# Fitting a minibinder to a lipocalin-domain protein

This site posed the problem of covering exposed hydrophobic side chains while accommodating the charged and polar groups among them. The target was a lipocalin/cytosolic fatty-acid binding domain-containing protein from Oikopleura dioica, and the binder was a 65-residue miniprotein. Nothing was measured in a laboratory: every structure and outcome was computed.

Target sequence: MVPKEIQNLAATWKQTGQENIDKQLEAAGLGWAKRKIAVNLSTTVTFSFPDDDTFYVDFVTKVMSKKEKFSISKVTKHKNFLDEDVESELFVEDGHLVMVTKGGSPGEIRTVRIVEGDKLTIKTTVVKKNVTGIRTFERQK

Starting binder: EKIELTKDEVARILVEVARREYGEDDEEFTNLIRSLVPEGNEKQLLDLMTYVLGGRFDPRKYRIR

Folding the sequences together gives this model.
């Protein structure tokens, strides 16, 4: 069963704001082009739990989409946005879904997804450089 | 021999691709392209074209002036 604390992530969310994303993406190793696209185009993300062990992420902008599937209980092997082999593990911390991604060139990436009513905050940290980017979203109907 | 593109040609190509893929009058992407392309150097613009056009674009065949 999906932990009750994170079930409210299941929605479509439209980005309303951001802070420090260019520097966080630079710290994560993205080149100029990907950073400028990511910072300047509207983002929509959809989360779902299709079964008791699966967290599904559907990320969409005008120029790209990416669908990812993560195991809630097990380490997931996948590709990061630099097309490197990485591993991600999910857990709940302080009532929020945390993802830790390891194995890529930027080192450990920590992503915290915080829901407060109809507001979602996603904080992404490049741990070794201590650089955090923040995106905020509004729940869509 | 490499195919030479001006920055204006780069912008037109990227805008046309966006119109084909996402519909006409996409002001968000068009405005972004028109603001970014003049600021980019050759490597940055080739990377931008690779990112937007994907496998349809081979940056090794082009130079940008």
């Amino acid at each position: 069963m999906v932990p009750k604390e994170i079930q409210n992530l299941a929605a479509t969310w439209k980005q309303t704001g951001q802070e420090n994303i260019d520097k966080q993406l630079e710290a994560a190793g993205l080149g100029w082009a990907k950073r400028k696209i990511a910072v300047n185009l509207s983002t929509t993300v959809t989360f779902s739990f299709p079964d008791d062990d699966t967290f599904y992420v559907d990320f969409v902008t005008k120029v790209m989409s990416k669908k990812e599937k993560f195991s809630i209980s097990k380490v997931t092997k996948h590709k990061n946005f630099l097309d490197e082999d990485v591993e991600s593990e999910l857990f709940v911390e302080d009532g929020h879904l945390v993802m830790v991604t390891k194995g890529g060139s930027p080192g450990e990436i920590r992503t915290v997804r915080i829901v407060e009513g109809d507001k979602l905050t996603i904080k992404t940290t490049v741990v070794k450089k201590n650089v955090t980017g923040i995106r905020t979203f509004e729940r869509q109907k | 021999e490499k195919i030479e593109l001006t920055k204006d040609e780069v912008a037109r190509i990227l805008v046309e691709v966006a119109r084909r893929e996402y519909g006409e009058d996409d002001e968000e992407f068009t405005n972004l392209i028109r603001s970014l392309v003049p600021e980019g150097n050759e490597k940055q613009l080739l990377d931008l074209m690779t990112y937007v056009l994907g496998g349809r674009f081979d940056p090794r065949k082009y130079r940008i002036r």

On the target, a largely helical stretch presented Trp32, Ala33, Lys34, Lys36, Ile37 and Asn40, with Leu41, Ser42, Lys62 and Val63 in nearby loops. Each design was made from, and compared with, the best so far, called the reference. Mutations were always in the binder.

## Glutamine 44 to serine

Gln44, in the binder's third helix, lay against target Trp32. According to the structural model, serine decreased binding. No reliable complex emerged, perhaps because serine was too short to cover the indole ring. The starting binder remained the reference.

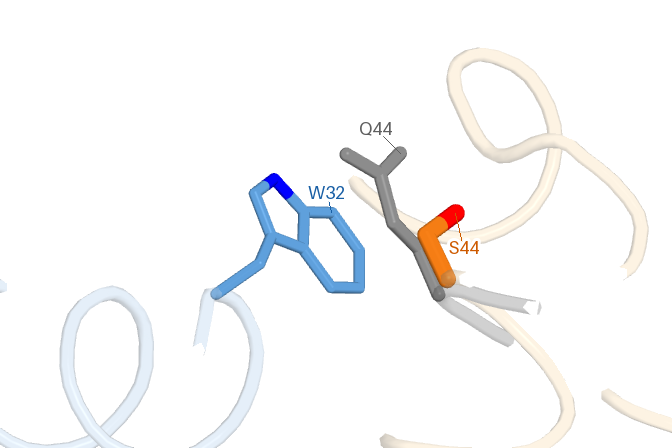
Glutamine 44 to serine beside target Trp32, with the old side chain gray, the new one orange and the target blue. In every panel, a dashed line is a polar contact in that particular model; only those that persist from model to model count as bonds in the text.

## Phenylalanine 29 to tyrosine

Phe29, in the second helix, touched target Leu41 and Val63. The tyrosine variant was predicted to bind better and became the reference. Tyr29 kept both contacts and reached target Lys62, while binder Tyr22 stopped resting on target Val63. A ring with a polar tip probably suited this border between hydrophobic and charged surface.

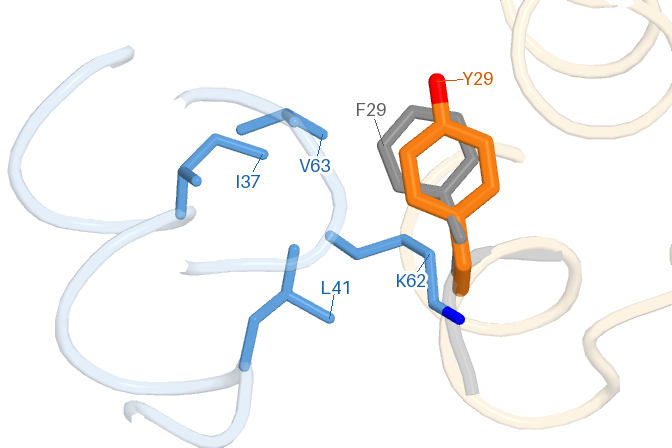
Phenylalanine 29 to tyrosine, with target Ile37, Leu41, Lys62 and Val63.

## Valine 17 to alanine, glutamine 44 to histidine, threonine 50 to aspartate

Gln44 touched target Trp32, whereas Val17 (first helix) and Thr50 (third helix) had no steady target contact. Together the mutations improved predicted binding, and all were carried into the new reference.

His44 lay against target Trp32, while Ala17 and Asp50 made no lasting contact. Binder Asp47 gained a hydrogen bond to the target Trp32 backbone. Binder Tyr22 traded target Lys62 for Val63, and target Ile37 met binder Tyr29 instead of Leu48. Histidine's flat ring may have suited the indole, but no mutation could be credited individually.

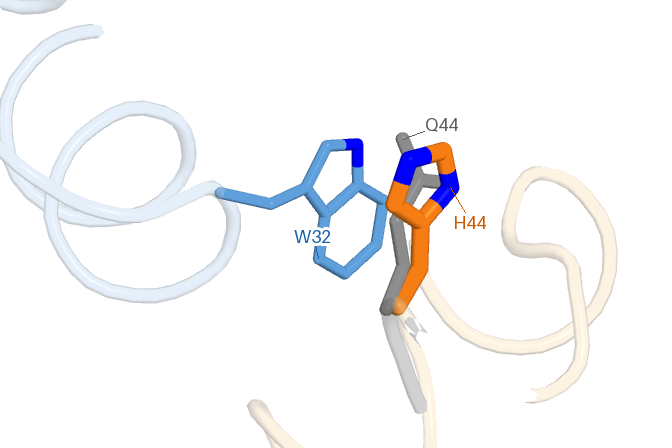
Glutamine 44 to histidine beside target Trp32, with the old binder laid onto the new pose.

## Aspartate 26 to asparagine

Asp26, in the loop before the second helix, formed a salt bridge with target Lys62. According to the prediction, asparagine made the binder about equally good at holding the target. Asn26 stayed against the lysine and hydrogen-bonded to its backbone, which may have offset the lost charge pair. The reference kept aspartate.

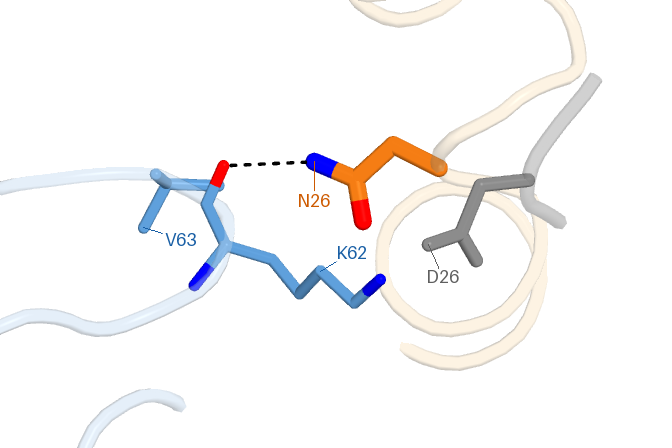
Aspartate 26 to asparagine, with target Lys62 and Val63.

## Leucine 48 to valine

Leu48, in the third helix, rested on target Trp32 and Ala33. With valine, the expected result was a large loss of binding, so leucine stayed. The model could not place the binder with confidence. Valine is shorter and less favorable in helices, and either property could have loosened this hydrophobic contact.

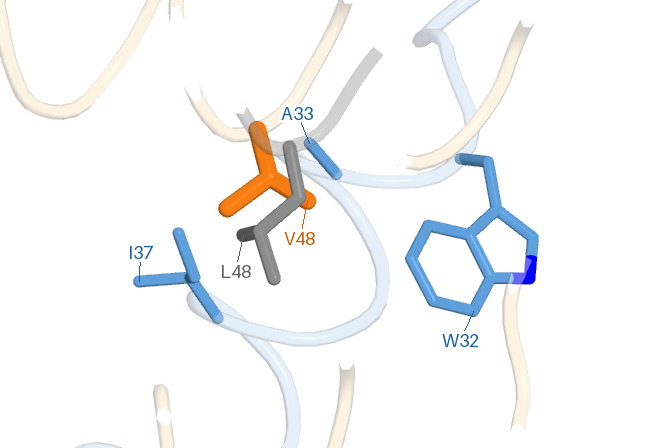
Leucine 48 to valine, with target Trp32, Ala33 and Ile37.

## Tyrosine 29 to lysine, leucine 36 to phenylalanine

In the second helix, Tyr29 covered target Ile37, Leu41 and Val63, and Leu36 touched target Lys36. In the model, the pair sharply decreased binding and was dropped. No dependable pose remained. Lysine may have brought charge into a hydrophobic patch, or phenylalanine may have crowded its neighbors.

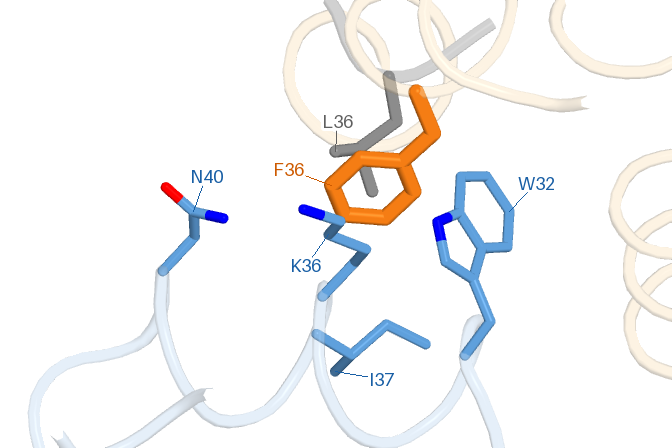
Leucine 36 to phenylalanine, with target Trp32, Lys36, Ile37 and Asn40.

## Leucine 36 to glutamine

Binder Leu36 leaned on target Lys36. The glutamine variant was predicted to bind far worse than the reference, which stood, and its docking was uncertain. Lysine has a hydrocarbon stem beneath its charged tip, and leucine probably matched that stem better than a polar amide did.

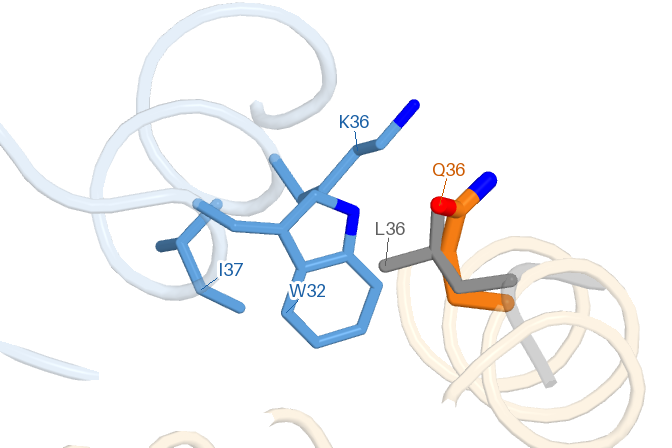
Leucine 36 to glutamine, with target Trp32, Lys36 and Ile37.

## Tyrosine 22 to valine, aspartate 47 to phenylalanine, leucine 48 to tyrosine

Tyr22, in the first helix, touched target Val63. In the third, Asp47 hydrogen-bonded to the backbone of target Trp32 and Ala33, and Leu48 lay against both. The combination severely impaired predicted binding and was discarded. It gave no credible complex, with lost hydrogen bonds, crowding and a shortened side chain all possible causes.

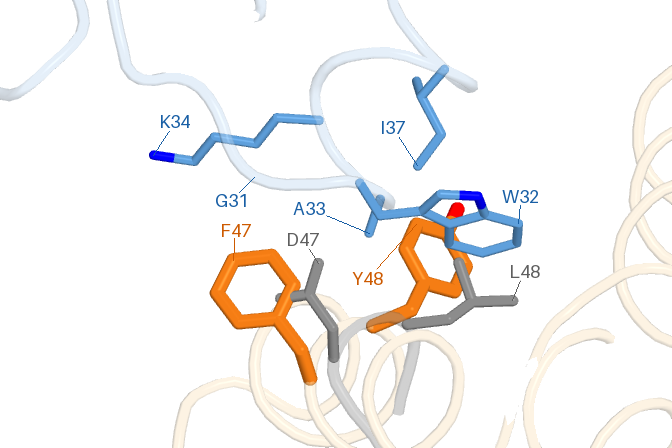
Leucine 48 to tyrosine and aspartate 47 to phenylalanine, laid onto the earlier pose, with target Gly31, Trp32, Ala33, Lys34 and Ile37.

## Aspartate 47 to leucine

Asp47 made hydrogen bonds to the backbone of target Trp32 and Ala33. According to the prediction, leucine made the binder much worse at holding the target, so aspartate stayed. No trustworthy pose was found. Backbone amides at the start of a helix often lack partners, and a carboxylate can cap them, which leucine cannot.

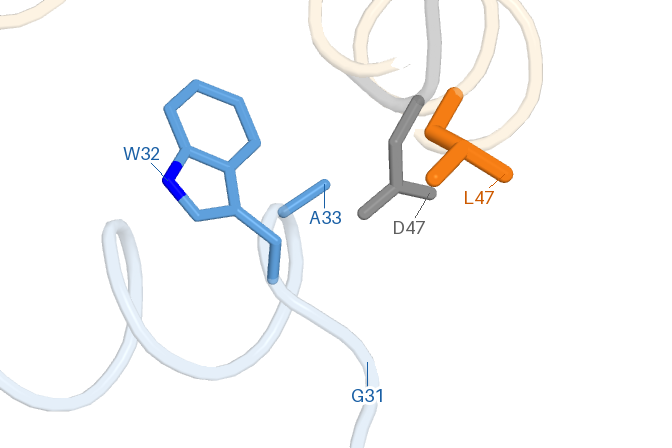
Aspartate 47 to leucine, with target Gly31, Trp32 and Ala33.

## Asparagine 31 to aspartate, aspartate 47 to serine

Asn31, in the second helix, had no lasting target contact, while Asp47 engaged the backbone of target Trp32 and Ala33. Were the binder to take on both mutations, a large loss of binding would be expected. The complex was poorly defined, and the reference stood. Serine may have lacked aspartate's reach and charge, though binder Asp31 could also have contributed.

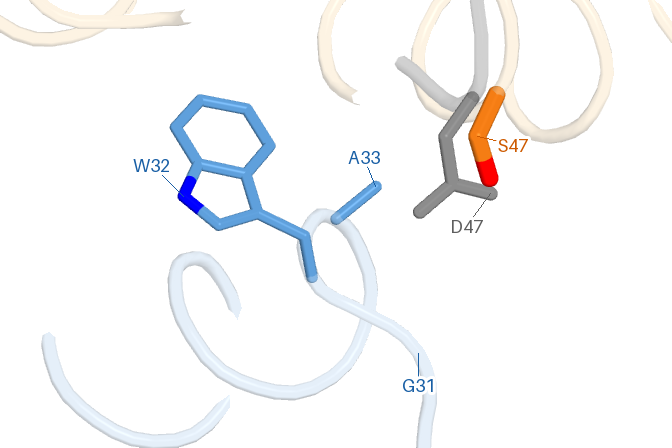
Aspartate 47 to serine, laid onto the earlier pose, with target Gly31, Trp32 and Ala33.

## Tyrosine 22 to histidine, leucine 32 to phenylalanine, aspartate 47 to phenylalanine

Tyr22 touched target Val63, and Asp47 held the target helix's backbone. Leu32, in the second helix, met target Ile37, Asn40 and Leu41. According to the model, these mutations greatly decreased binding, and none was kept. The pose was unreliable. Losing Asp47 might have been enough, so little could be inferred about the other mutations.

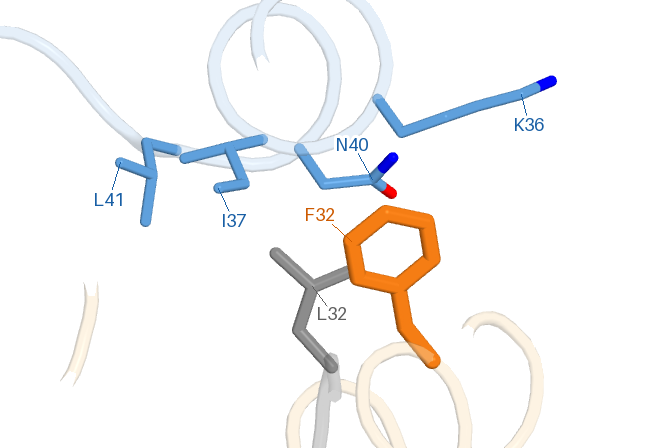
Leucine 32 to phenylalanine, with target Lys36, Ile37, Asn40 and Leu41.

## Tyrosine 22 to leucine, histidine 44 to tyrosine, leucine 48 to tryptophan

Tyr22 rested on target Val63, His44 on target Trp32, and Leu48 on target Trp32 and Ala33. This variant was predicted to bind far worse than the reference and was set aside. No convincing interface formed. Larger rings may have overfilled the space around the target's tryptophan, although the change at binder position 22 could not be excluded.

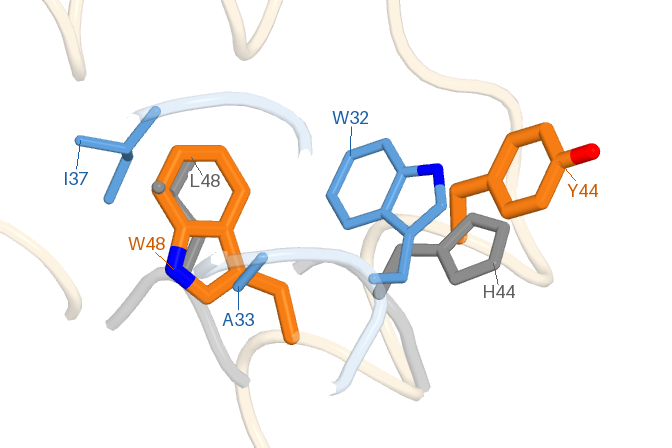
Leucine 48 to tryptophan and histidine 44 to tyrosine, with target Trp32, Ala33 and Ile37.

## Histidine 44 to isoleucine

His44 sat against target Trp32. Isoleucine strongly impaired predicted binding, so histidine stayed. The binder's position became uncertain. Hydrophobicity alone seemed insufficient: histidine and glutamine both end in flat polar groups that can lie along an indole, which isoleucine and serine lack.

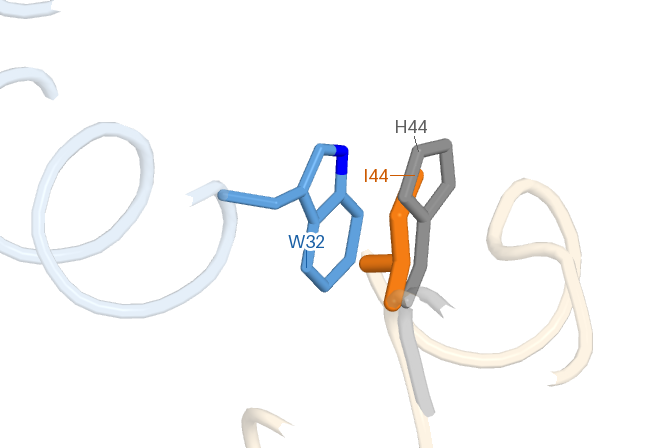
Histidine 44 to isoleucine, laid onto the earlier pose, with target Trp32.

## Leucine 32 to valine, tyrosine 62 to isoleucine

Leu32 touched target Ile37, Asn40 and Leu41, while binder Tyr62, in the second strand, had no steady target contact. According to the prediction, the pair made the binder far better at holding the target, and this design became the reference.

Val32 touched only target Asn40, and binder Ile62 stayed off the interface. Binder Leu48 regained target Ile37, and binder Tyr22 returned to target Lys62 with a backbone hydrogen bond. The smaller valine may have let the surfaces settle together, or isoleucine may have acted through the fold; neither was tested alone.

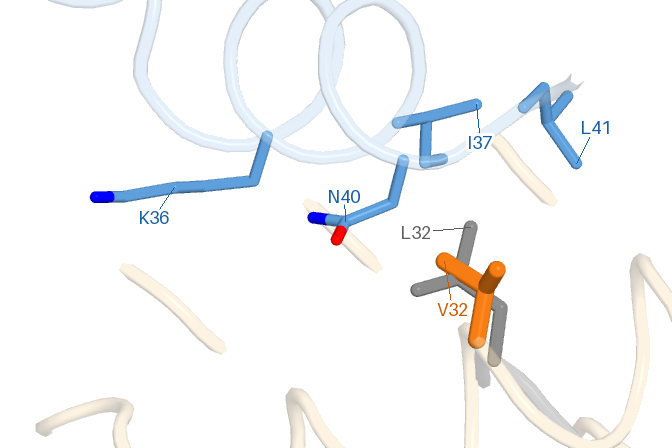
Leucine 32 to valine, with target Lys36, Ile37, Asn40 and Leu41.

## Glutamate 28 to glutamine, aspartate 47 to phenylalanine, tyrosine 51 to serine

Glu28, in the second helix, touched target Leu41 and hydrogen-bonded to the side chain and backbone of target Ser42. Asp47 capped the target helix, and Tyr51, in the third helix, covered target Lys34 and Ile37. The expected result was a large loss of binding, so the reference stood. No secure pose emerged. Each mutation could have weakened a contact, and their shares were unknown.

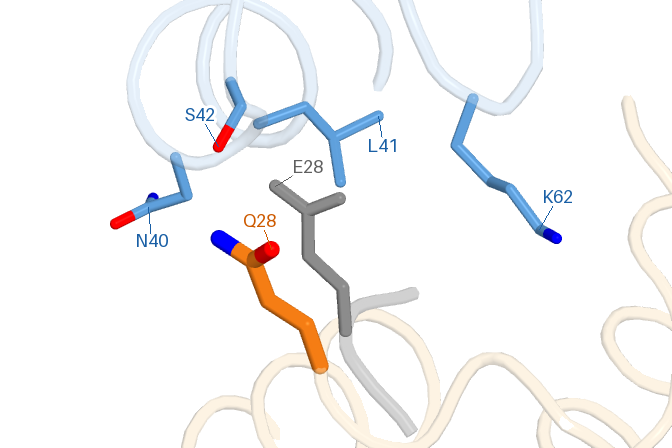
Glutamate 28 to glutamine, laid onto the earlier pose, with target Asn40, Leu41, Ser42 and Lys62.

## Aspartate 26 to asparagine, histidine 44 to glutamine

Asp26 paired with target Lys62, and His44 lay against target Trp32. According to the model, these mutations decreased binding, and neither was kept.

Asn26 touched target Lys62 without a salt bridge, and binder Tyr22 lost hold of that lysine. Gln44 still met target Trp32, joined by binder Leu45. Asparagine's earlier neutrality cast suspicion on glutamine, but the background had changed, and this time Asn26 made no compensating hydrogen bond.

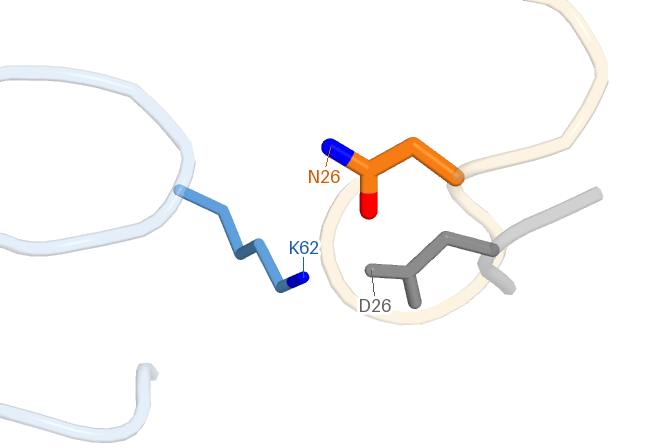
Aspartate 26 to asparagine beside target Lys62.

## Leucine 36 to glutamate, glutamate 39 to phenylalanine, glycine 40 to phenylalanine

Leu36 touched target Lys36, while Glu39, in the second helix, and Gly40, in the following loop, only grazed target Trp32. The variant was predicted to bind far worse and was dropped. Its placement was unresolved. Glutamate may have suited the lysine's stem as poorly as glutamine had, and replacing glycine may have strained the loop.

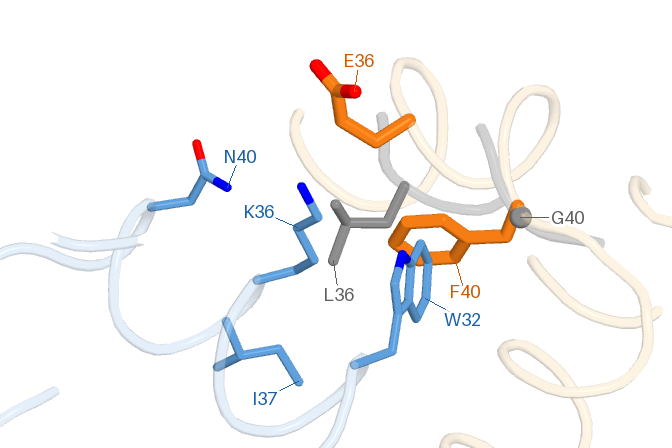
Leucine 36 to glutamate and glycine 40 to phenylalanine, laid onto the earlier pose, with target Trp32, Lys36, Ile37 and Asn40.

## The resulting binder

The best design carried valine 17 to alanine, phenylalanine 29 to tyrosine, leucine 32 to valine, glutamine 44 to histidine, threonine 50 to aspartate and tyrosine 62 to isoleucine. It was predicted to bind far better than the starting binder, through a confidently modelled interface.

Final binder: EKIELTKDEVARILVEAARREYGEDDEEYTNVIRSLVPEGNEKHLLDLMDYVLGGRFDPRKIRIR

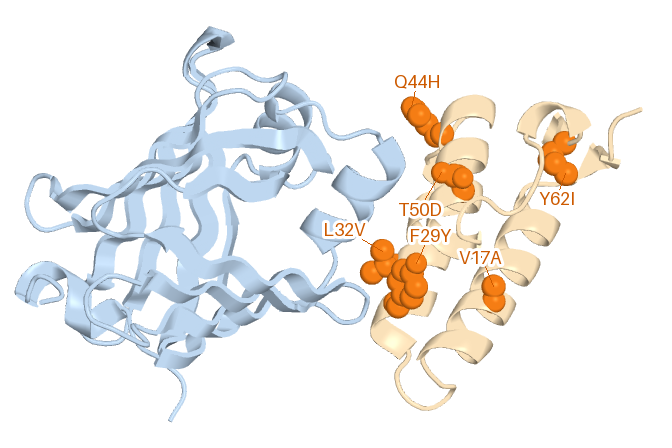
The final complex, with the target pale blue, the binder pale orange and side chains that differ from the start as orange spheres.

## What this target wants

Around target Trp32 and Ala33, the predictions favored binder Asp47 to cap the backbone, Leu48 for hydrophobic cover and His44 to lie against the indole. Along the target helix, they favored binder Leu36 against target Lys36 and the smaller Val32 against target Asn40, though valine was tested only alongside binder Ile62. Binder Tyr29 was preferred to phenylalanine over target Leu41 and Val63.

Binder Tyr22, Glu28 and Tyr51 supplied aromatic cover and hydrogen bonds, but were never mutated alone. Binder position 26, facing target Lys62, accepted aspartate or, in one background, asparagine.

The predictions argued against removing the carboxylate at binder position 47, shortening Leu48, making Leu36 polar, or placing serine or isoleucine at position 44. Every design that added large rings near target Trp32 also fared much worse in the predictions, though always with other mutations present.